# Designing a minibinder against an aminomethyltransferase family protein

The site on this aminomethyltransferase family protein from Pseudomonadota posed a problem of mixed chemistry. A binder had to accommodate exposed strands bearing both polar and hydrophobic side chains, a cluster of basic residues, and a loop rich in proline and leucine.

Target sequence: MVARSQYRGTIKRRTVLAHTAQAHAGVEVFHSEDPNQPCGMVVNAAAAPEGGVDCLVQLKLGALDTGSVHVGSPHGPTLAFLPLPYPLPAQTP

The starting design, a helical minibinder of 79 residues: SPREQIERLFDNAERVMLEAIKGMSPKDRKKVLEGHREADKRFNAAKTASDKLKVAAELLEHFPQMMGDEVIQRILNGQ

This is the structural model for those sequences.
């Protein structure tokens, strides 16, 4: 039997595009429903032409389901998750 | 700088992709390479760091589907 109780420690993460008021690479992000520990980190950030910051954020998979995600602290600016500008693969059903 | 970090991210993604596709079927390899070729054109044409970041994000969303989740850590860590 290869199934073991020790699988419980692996948390899948997703890397997603987001927009926020202020962020920089390396800053941690926090979920509204688990504010005492980070749920992810800003990997890259760049000033958006319209103001604010566009960023690439790596998050625990469950962080995208409910609640809100905040930059730098549980009370920081929220992340607005963005759709990809070009869907890949281009072949949709 | 943010632009330099984003350019390094994109270069890492290419390097990791080229190694990972060596084990793929010809059909899957072609699909990955076509996606990367299109992303590369868009990355080089993008004028702002924000637009370059968006191209990189598109690649990172699709890479685990074809190459497994572990390639993301290699790209982000520069390995």
């Amino acid at each position: 039997m290869v199934a073991r109780s020790q699988y419980r420690g692996t948390i899948k993460r997703r890397t997603v595009l987001a927009h926020t008021a202020q962020a920089h690479a390396g800053v941690e992000v926090f979920h509204s429903e688990d504010p005492n520990q980070p749920c992810g980190m800003v990997v890259n950030a760049a000033a958006a032409p319209e103001g604010g910051v566009d960023c690439l954020v790596q998050l625990k998979l469950g962080a995208l389901d409910t609640g809100s995600v905040h930059v730098g602290s549980p009370h920081g600016p929220t992340l607005a998750f963005l759709p990809l500008p070009y869907p890949l693969p281009a072949q949709t059903p | 700088s943010p632009r330099e970090q984003i350019e390094r991210l994109f270069d890492n993604a290419e390097r990791v992709m080229l190694e990972a596709i060596k084990g793929m079927s010809p059909k899957d390899r072609k699909k990955v390479l076509e996606g990367h070729r299109e992303a590369d054109k868009r990355f080089n044409a993008a004028k702002t760091a924000s637009d370059k970041l968006k191209v990189a994000a598109e690649l990172l969303e699709h890479f685990p589907q074809m190459m497994g989740d572990e390639v993301i850590q290699r790209i982000l860590n520069g390995q």

All structures and binding changes described here came from computational modelling of the interface, and none was measured.

## Helices 1 and 4

Incorporating Q5M was predicted to reduce affinity sharply. Binder Q5, on helix 1, had only grazed target A25 and N44, yet with methionine the model could not place the binder reliably. Such faint contacts did not explain so large a loss.

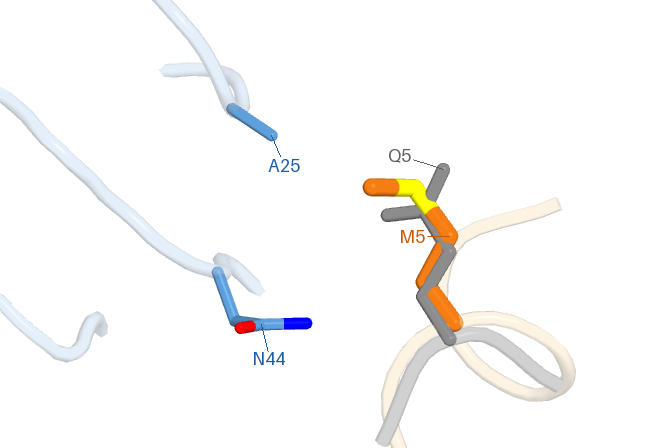
Q5M near target A25 and N44, with the old side chain gray, the new one orange and target residues blue. These views use one predicted model apiece and draw its polar contacts as dashes; the discussion ignores those that don't recur across predictions.

D69L+Q73S in the binder was expected to lower affinity greatly. On helix 4, D69 had formed a salt bridge with target K12, and Q73 a hydrogen bond with target Q58. The variant had no dependable bound structure. Leucine cannot pair with a charge and serine has little reach, so either change could have been responsible.

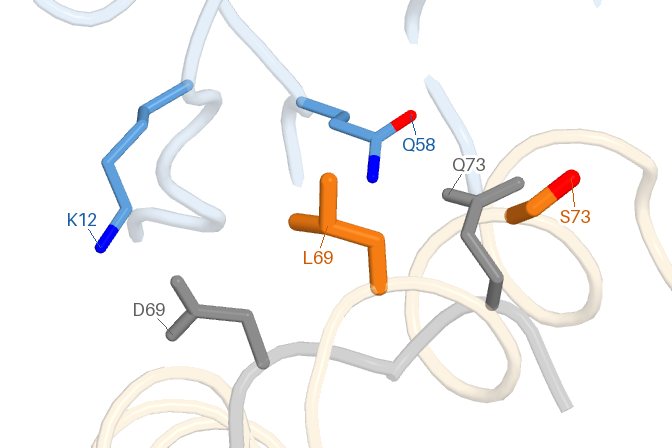
D69L+Q73S laid onto the earlier design's pose, with target K12 and Q58.

## Helix 3 and its neighbours

With E58L+Q73E installed, the design was predicted to be a superior binder. On helix 3, E58 had rested against target Y86, whereas leucine contacted target L84, Y86 and L88, plausibly a better match for that hydrophobic loop. Binder E73 kept the hydrogen bond to target Q58. Neither change could be credited alone, and both were carried forward.

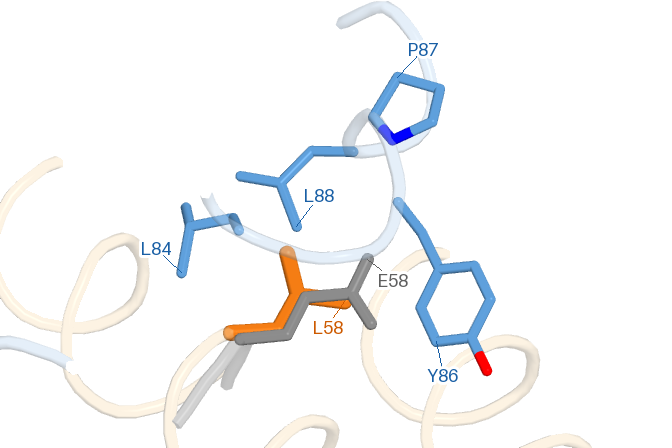
E58L beside target L84, Y86, P87 and L88.

Incorporating L53V+E61L cut predicted affinity severely. Binder L53 had nestled among target N44, D54, C55 and L56, while binder E61 had paired with target R14 and touched L84. No reliable complex emerged. The shorter valine may have underfilled a central contact, although the salt bridge was removed at the same time.

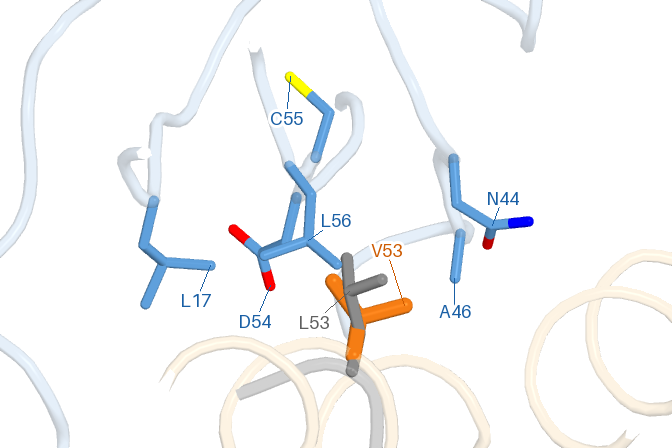
L53V among target L17, N44, A46, D54, C55 and L56.

E61Y in the binder was expected to raise affinity for the target. Tyrosine gave up the salt bridge to target R14, but lay against target V16 and L84 and hydrogen-bonded to the backbone of L17. Binder H62 also reached target A90. A broad ring apparently served this spot better than a charge, and Y61 joined the best design so far.

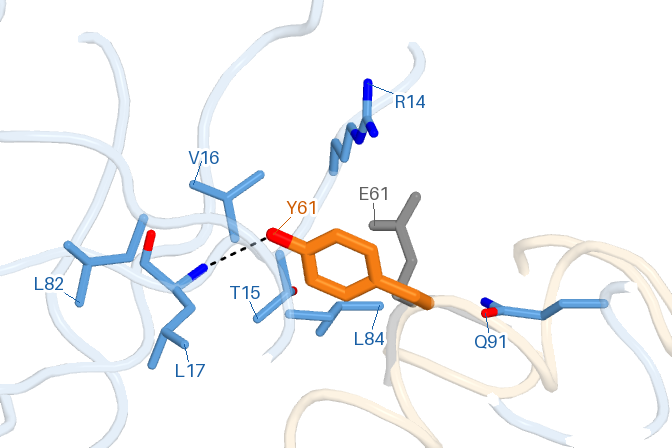
E61Y with target R14, V16, L17 and L84.

With L53A+Y61D installed, the model predicted a far inferior binder and found no trustworthy binding mode. Alanine removed most of the side chain that had met the target strands from N44 to L56. Aspartate replaced the ring beside target V16 and L84 with a small charged group. Both plausibly cost hydrophobic contact, in unknown shares.

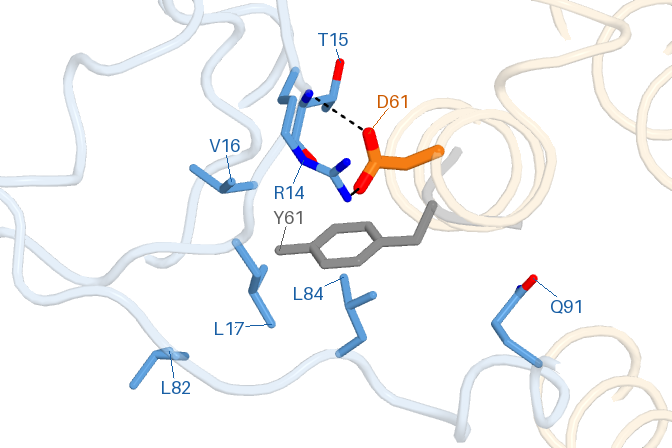
Y61D with target R14, V16, L17 and L84.

Incorporating P64R was predicted to boost affinity. Proline had made no lasting target contact, while arginine lay against target R14 despite their like charges. Arginines can stack their flat guanidinium groups, which may have applied here. The wider interface also shifted: binder E38 and A39 gained target L88, and binder I6 touched target N44, while binder L53, L58 and Y61 lost target D54, Y86 and V16, respectively. R64 was carried forward.

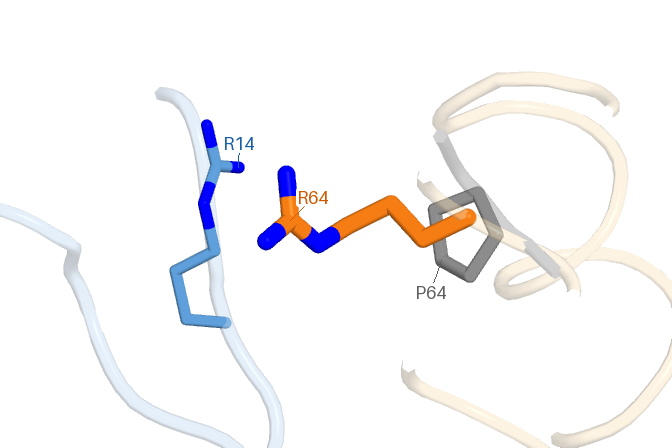
P64R beside target R14.

M66L in the binder was expected to leave affinity essentially intact. Neither side chain at this helix 3 position held a steady contact with the target, consistent with a neutral hydrophobic swap. M66 stayed.

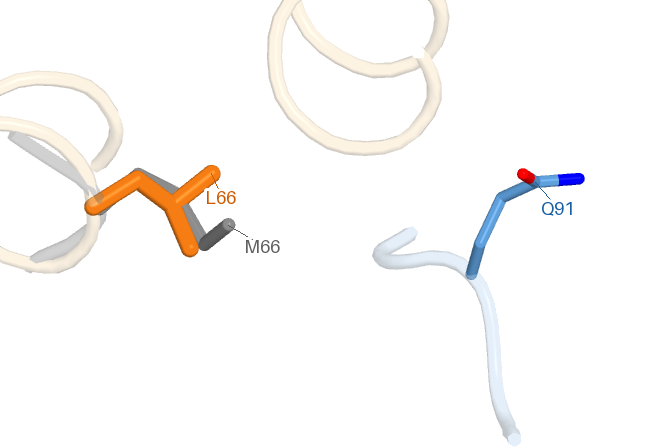
M66L with target Q91.

## The aspartate on the strands and the proline-rich loop

With S50L installed, the design was modelled as a weaker binder. Serine, on helix 3, had hydrogen-bonded to target D54, whereas leucine could only lean against D54 and A46. Binder K54 also lost its salt bridge to target D54 and its contact with L17. The leucine probably deprived the carboxylate of polar partners, and S50 was retained.

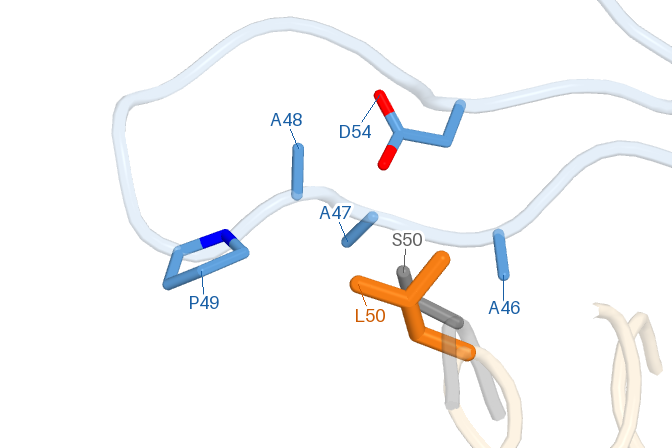
S50L near target A46, P49 and D54.

Incorporating E38P left predicted affinity about the same. On helix 2, glutamate had lain along target L88 and P89, while proline merely brushed Y86. Binder K31, A39 and R42 lost contacts with the loop, but A39 gained a backbone hydrogen bond to target Y86 and binder L58 regained that residue. These shifts may have cancelled out, and E38 stayed.

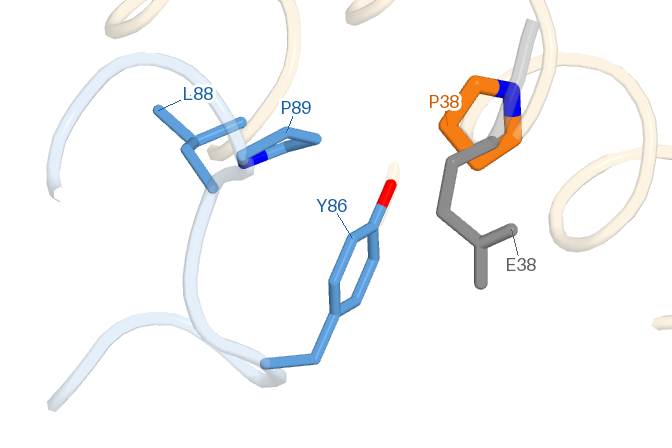
E38P beside target Y86, L88 and P89.

S50T in the binder was expected to preserve affinity. Threonine maintained the hydrogen bond to target D54. Read alongside S50L, this suggested that the hydroxyl mattered and an extra methyl group was tolerated. The best design so far kept serine.

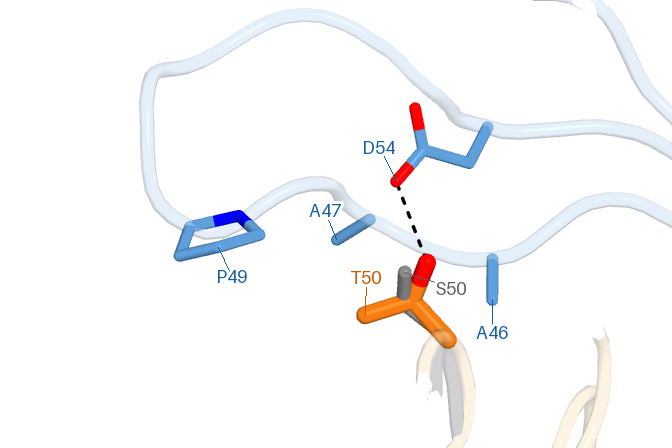
S50T near target A46, P49 and D54.

With Y61W installed, the design was predicted to be an equivalent binder. By this stage, the only steady partner of binder Y61 was target L84, and tryptophan made the same contact. Either ring seemed sufficient, so the tyrosine hydroxyl was probably dispensable. Y61 stayed.

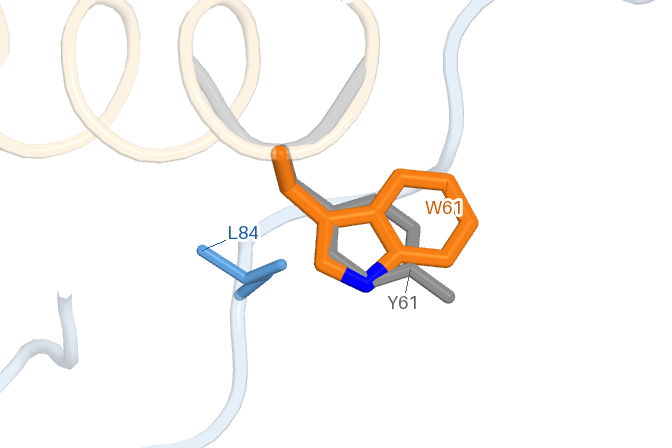
Y61W against target L84.

## The basic patch and the surrounding rim

Incorporating A49Y+R64E was predicted to reduce affinity. Binder position 49, on helix 3, only skimmed target A46 with either side chain. Glutamate at 64 gave up the contact with target R14 and scarcely reached R13, while binder D69 lost a salt bridge it had by then formed with R14. The opposite charge thus produced no new ion pair, although A49Y may have shared in the loss. Neither change was kept.

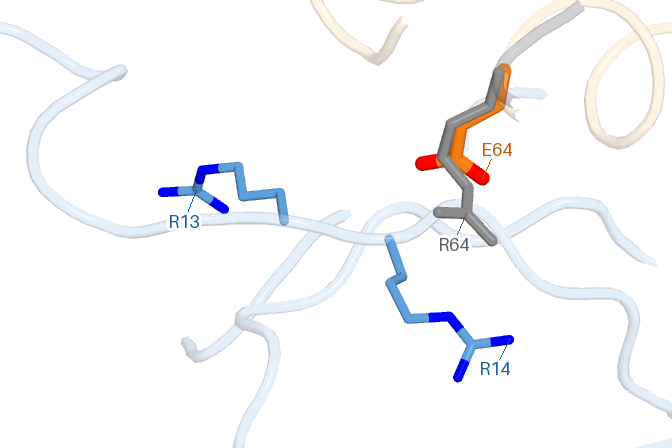
R64E near target R13 and R14.

D69W+L76T in the binder was expected to lower affinity. Tryptophan lay against target K12 but gave up aspartate's salt bridges to K12 and R14, and binder R64 lost R14 too. On the same helix, threonine traded leucine's nonpolar contact with target Q58 for a hydrogen bond and touched target V43. The lost ion pairs were a plausible cause, though never tested alone, and the pair was dropped.

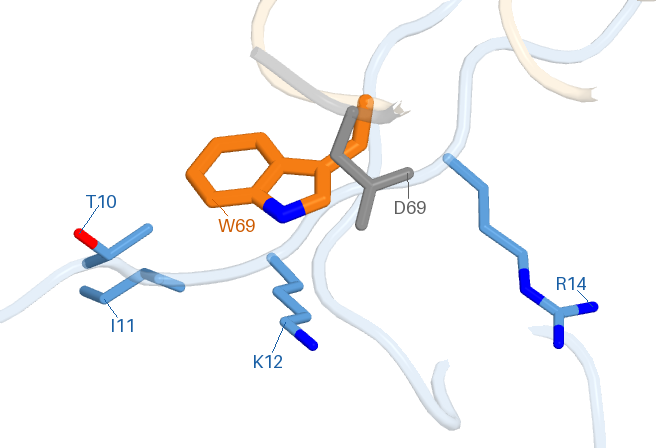
D69W with target T10, I11, K12 and R14.

With L58I+E73Q installed, the model predicted an inferior binder. Isoleucine retained leucine's contacts with target L84, P85 and L88 and added Y86, but binder R42 lost its hydrogen bonds to the backbone of target Y86 and P87. Glutamine still bonded to target Q58 but lacked the salt bridge that E73 now made with target R8. Either the branched side chain or the missing charge could have hurt, and L58 and E73 stayed.

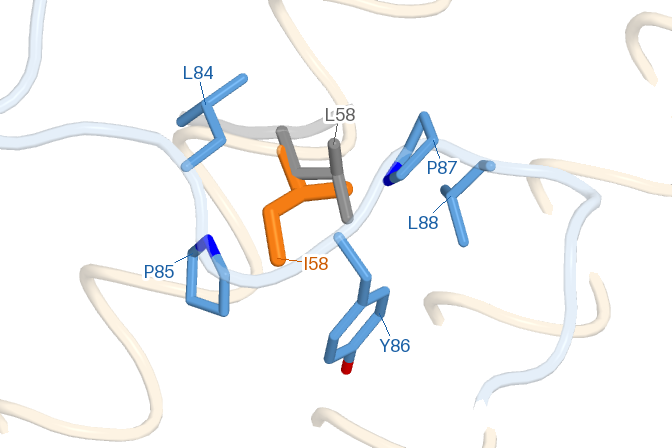
L58I beside target L84, P85, Y86, P87 and L88.

Incorporating I6Y weakened predicted binding. Isoleucine, on helix 1, had sat against target N44, which tyrosine hardly touched. Binder L53 also exchanged its contact with target L56 for A45. The larger ring may have fitted poorly and displaced its neighbour, so I6 was retained.

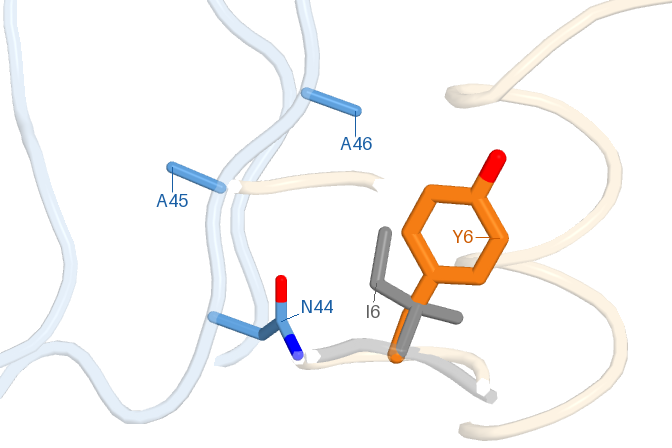
I6Y near target N44, A45 and A46.

R64Q in the binder was expected to lower affinity. Glutamine still contacted target R14, without the like charge, but binder K31 lost target A90 and binder R42 lost its backbone hydrogen bonds to the target loop. This change, made alone, suggested that arginine offered something beyond replacing proline, although the local contacts did not explain the distant losses. R64 stayed.

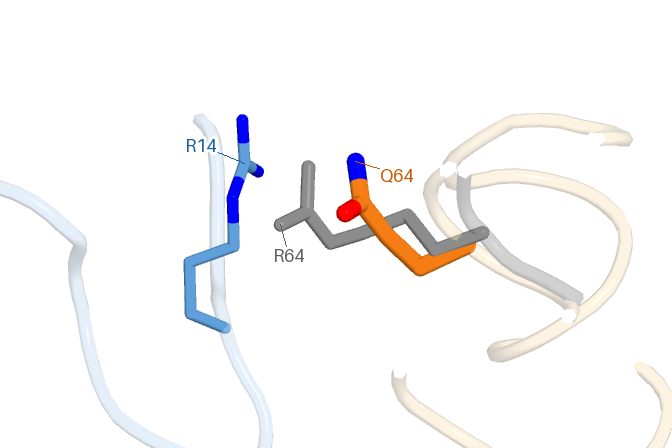
R64Q beside target R14.

## What the target wants from a binder

The best design overall carried E58L+E61Y+P64R+Q73E. It was predicted to bind far better than the starting design, with a confidently modelled interface.

Final sequence: SPREQIERLFDNAERVMLEAIKGMSPKDRKKVLEGHREADKRFNAAKTASDKLKVAALLLYHFRQMMGDEVIERILNGQ

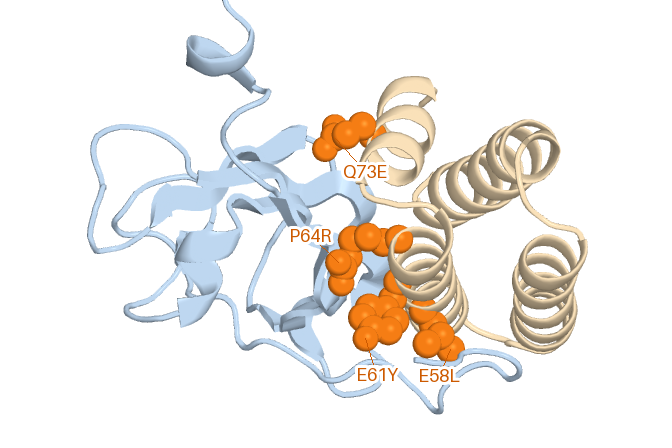
The whole final complex, with the target pale blue, the binder pale orange and side chains that differ from the start as orange spheres.

The predictions favored a hydrophobic face on helix 3: binder L53 against target N44, C55 and L56, binder L58 against target L84, P85 and L88, and an aromatic ring at 61 against target L84. Both tyrosine and tryptophan served at 61, whereas the leucines were only ever tested alongside other changes. Binder I6 added a contact with target N44, and helix 2 engaged the proline-rich loop, including backbone hydrogen bonds from binder R42.

Around that face, the predictions favored specific polar partners. Target D54 was best met by serine or threonine at binder position 50, supported by binder K54. Acidic residues at binder positions 69 and 73 paired with target K12, R14 and R8, though their value was inferred from paired changes. At 64, arginine was preferred even beside target R14, so formal charge alone was a poor guide.

The predictions argued against methionine at binder position 5, tyrosine at 6, leucine at 50 and glutamine at 64. They also discouraged, less directly, shortening L53 or removing the acids on helix 4.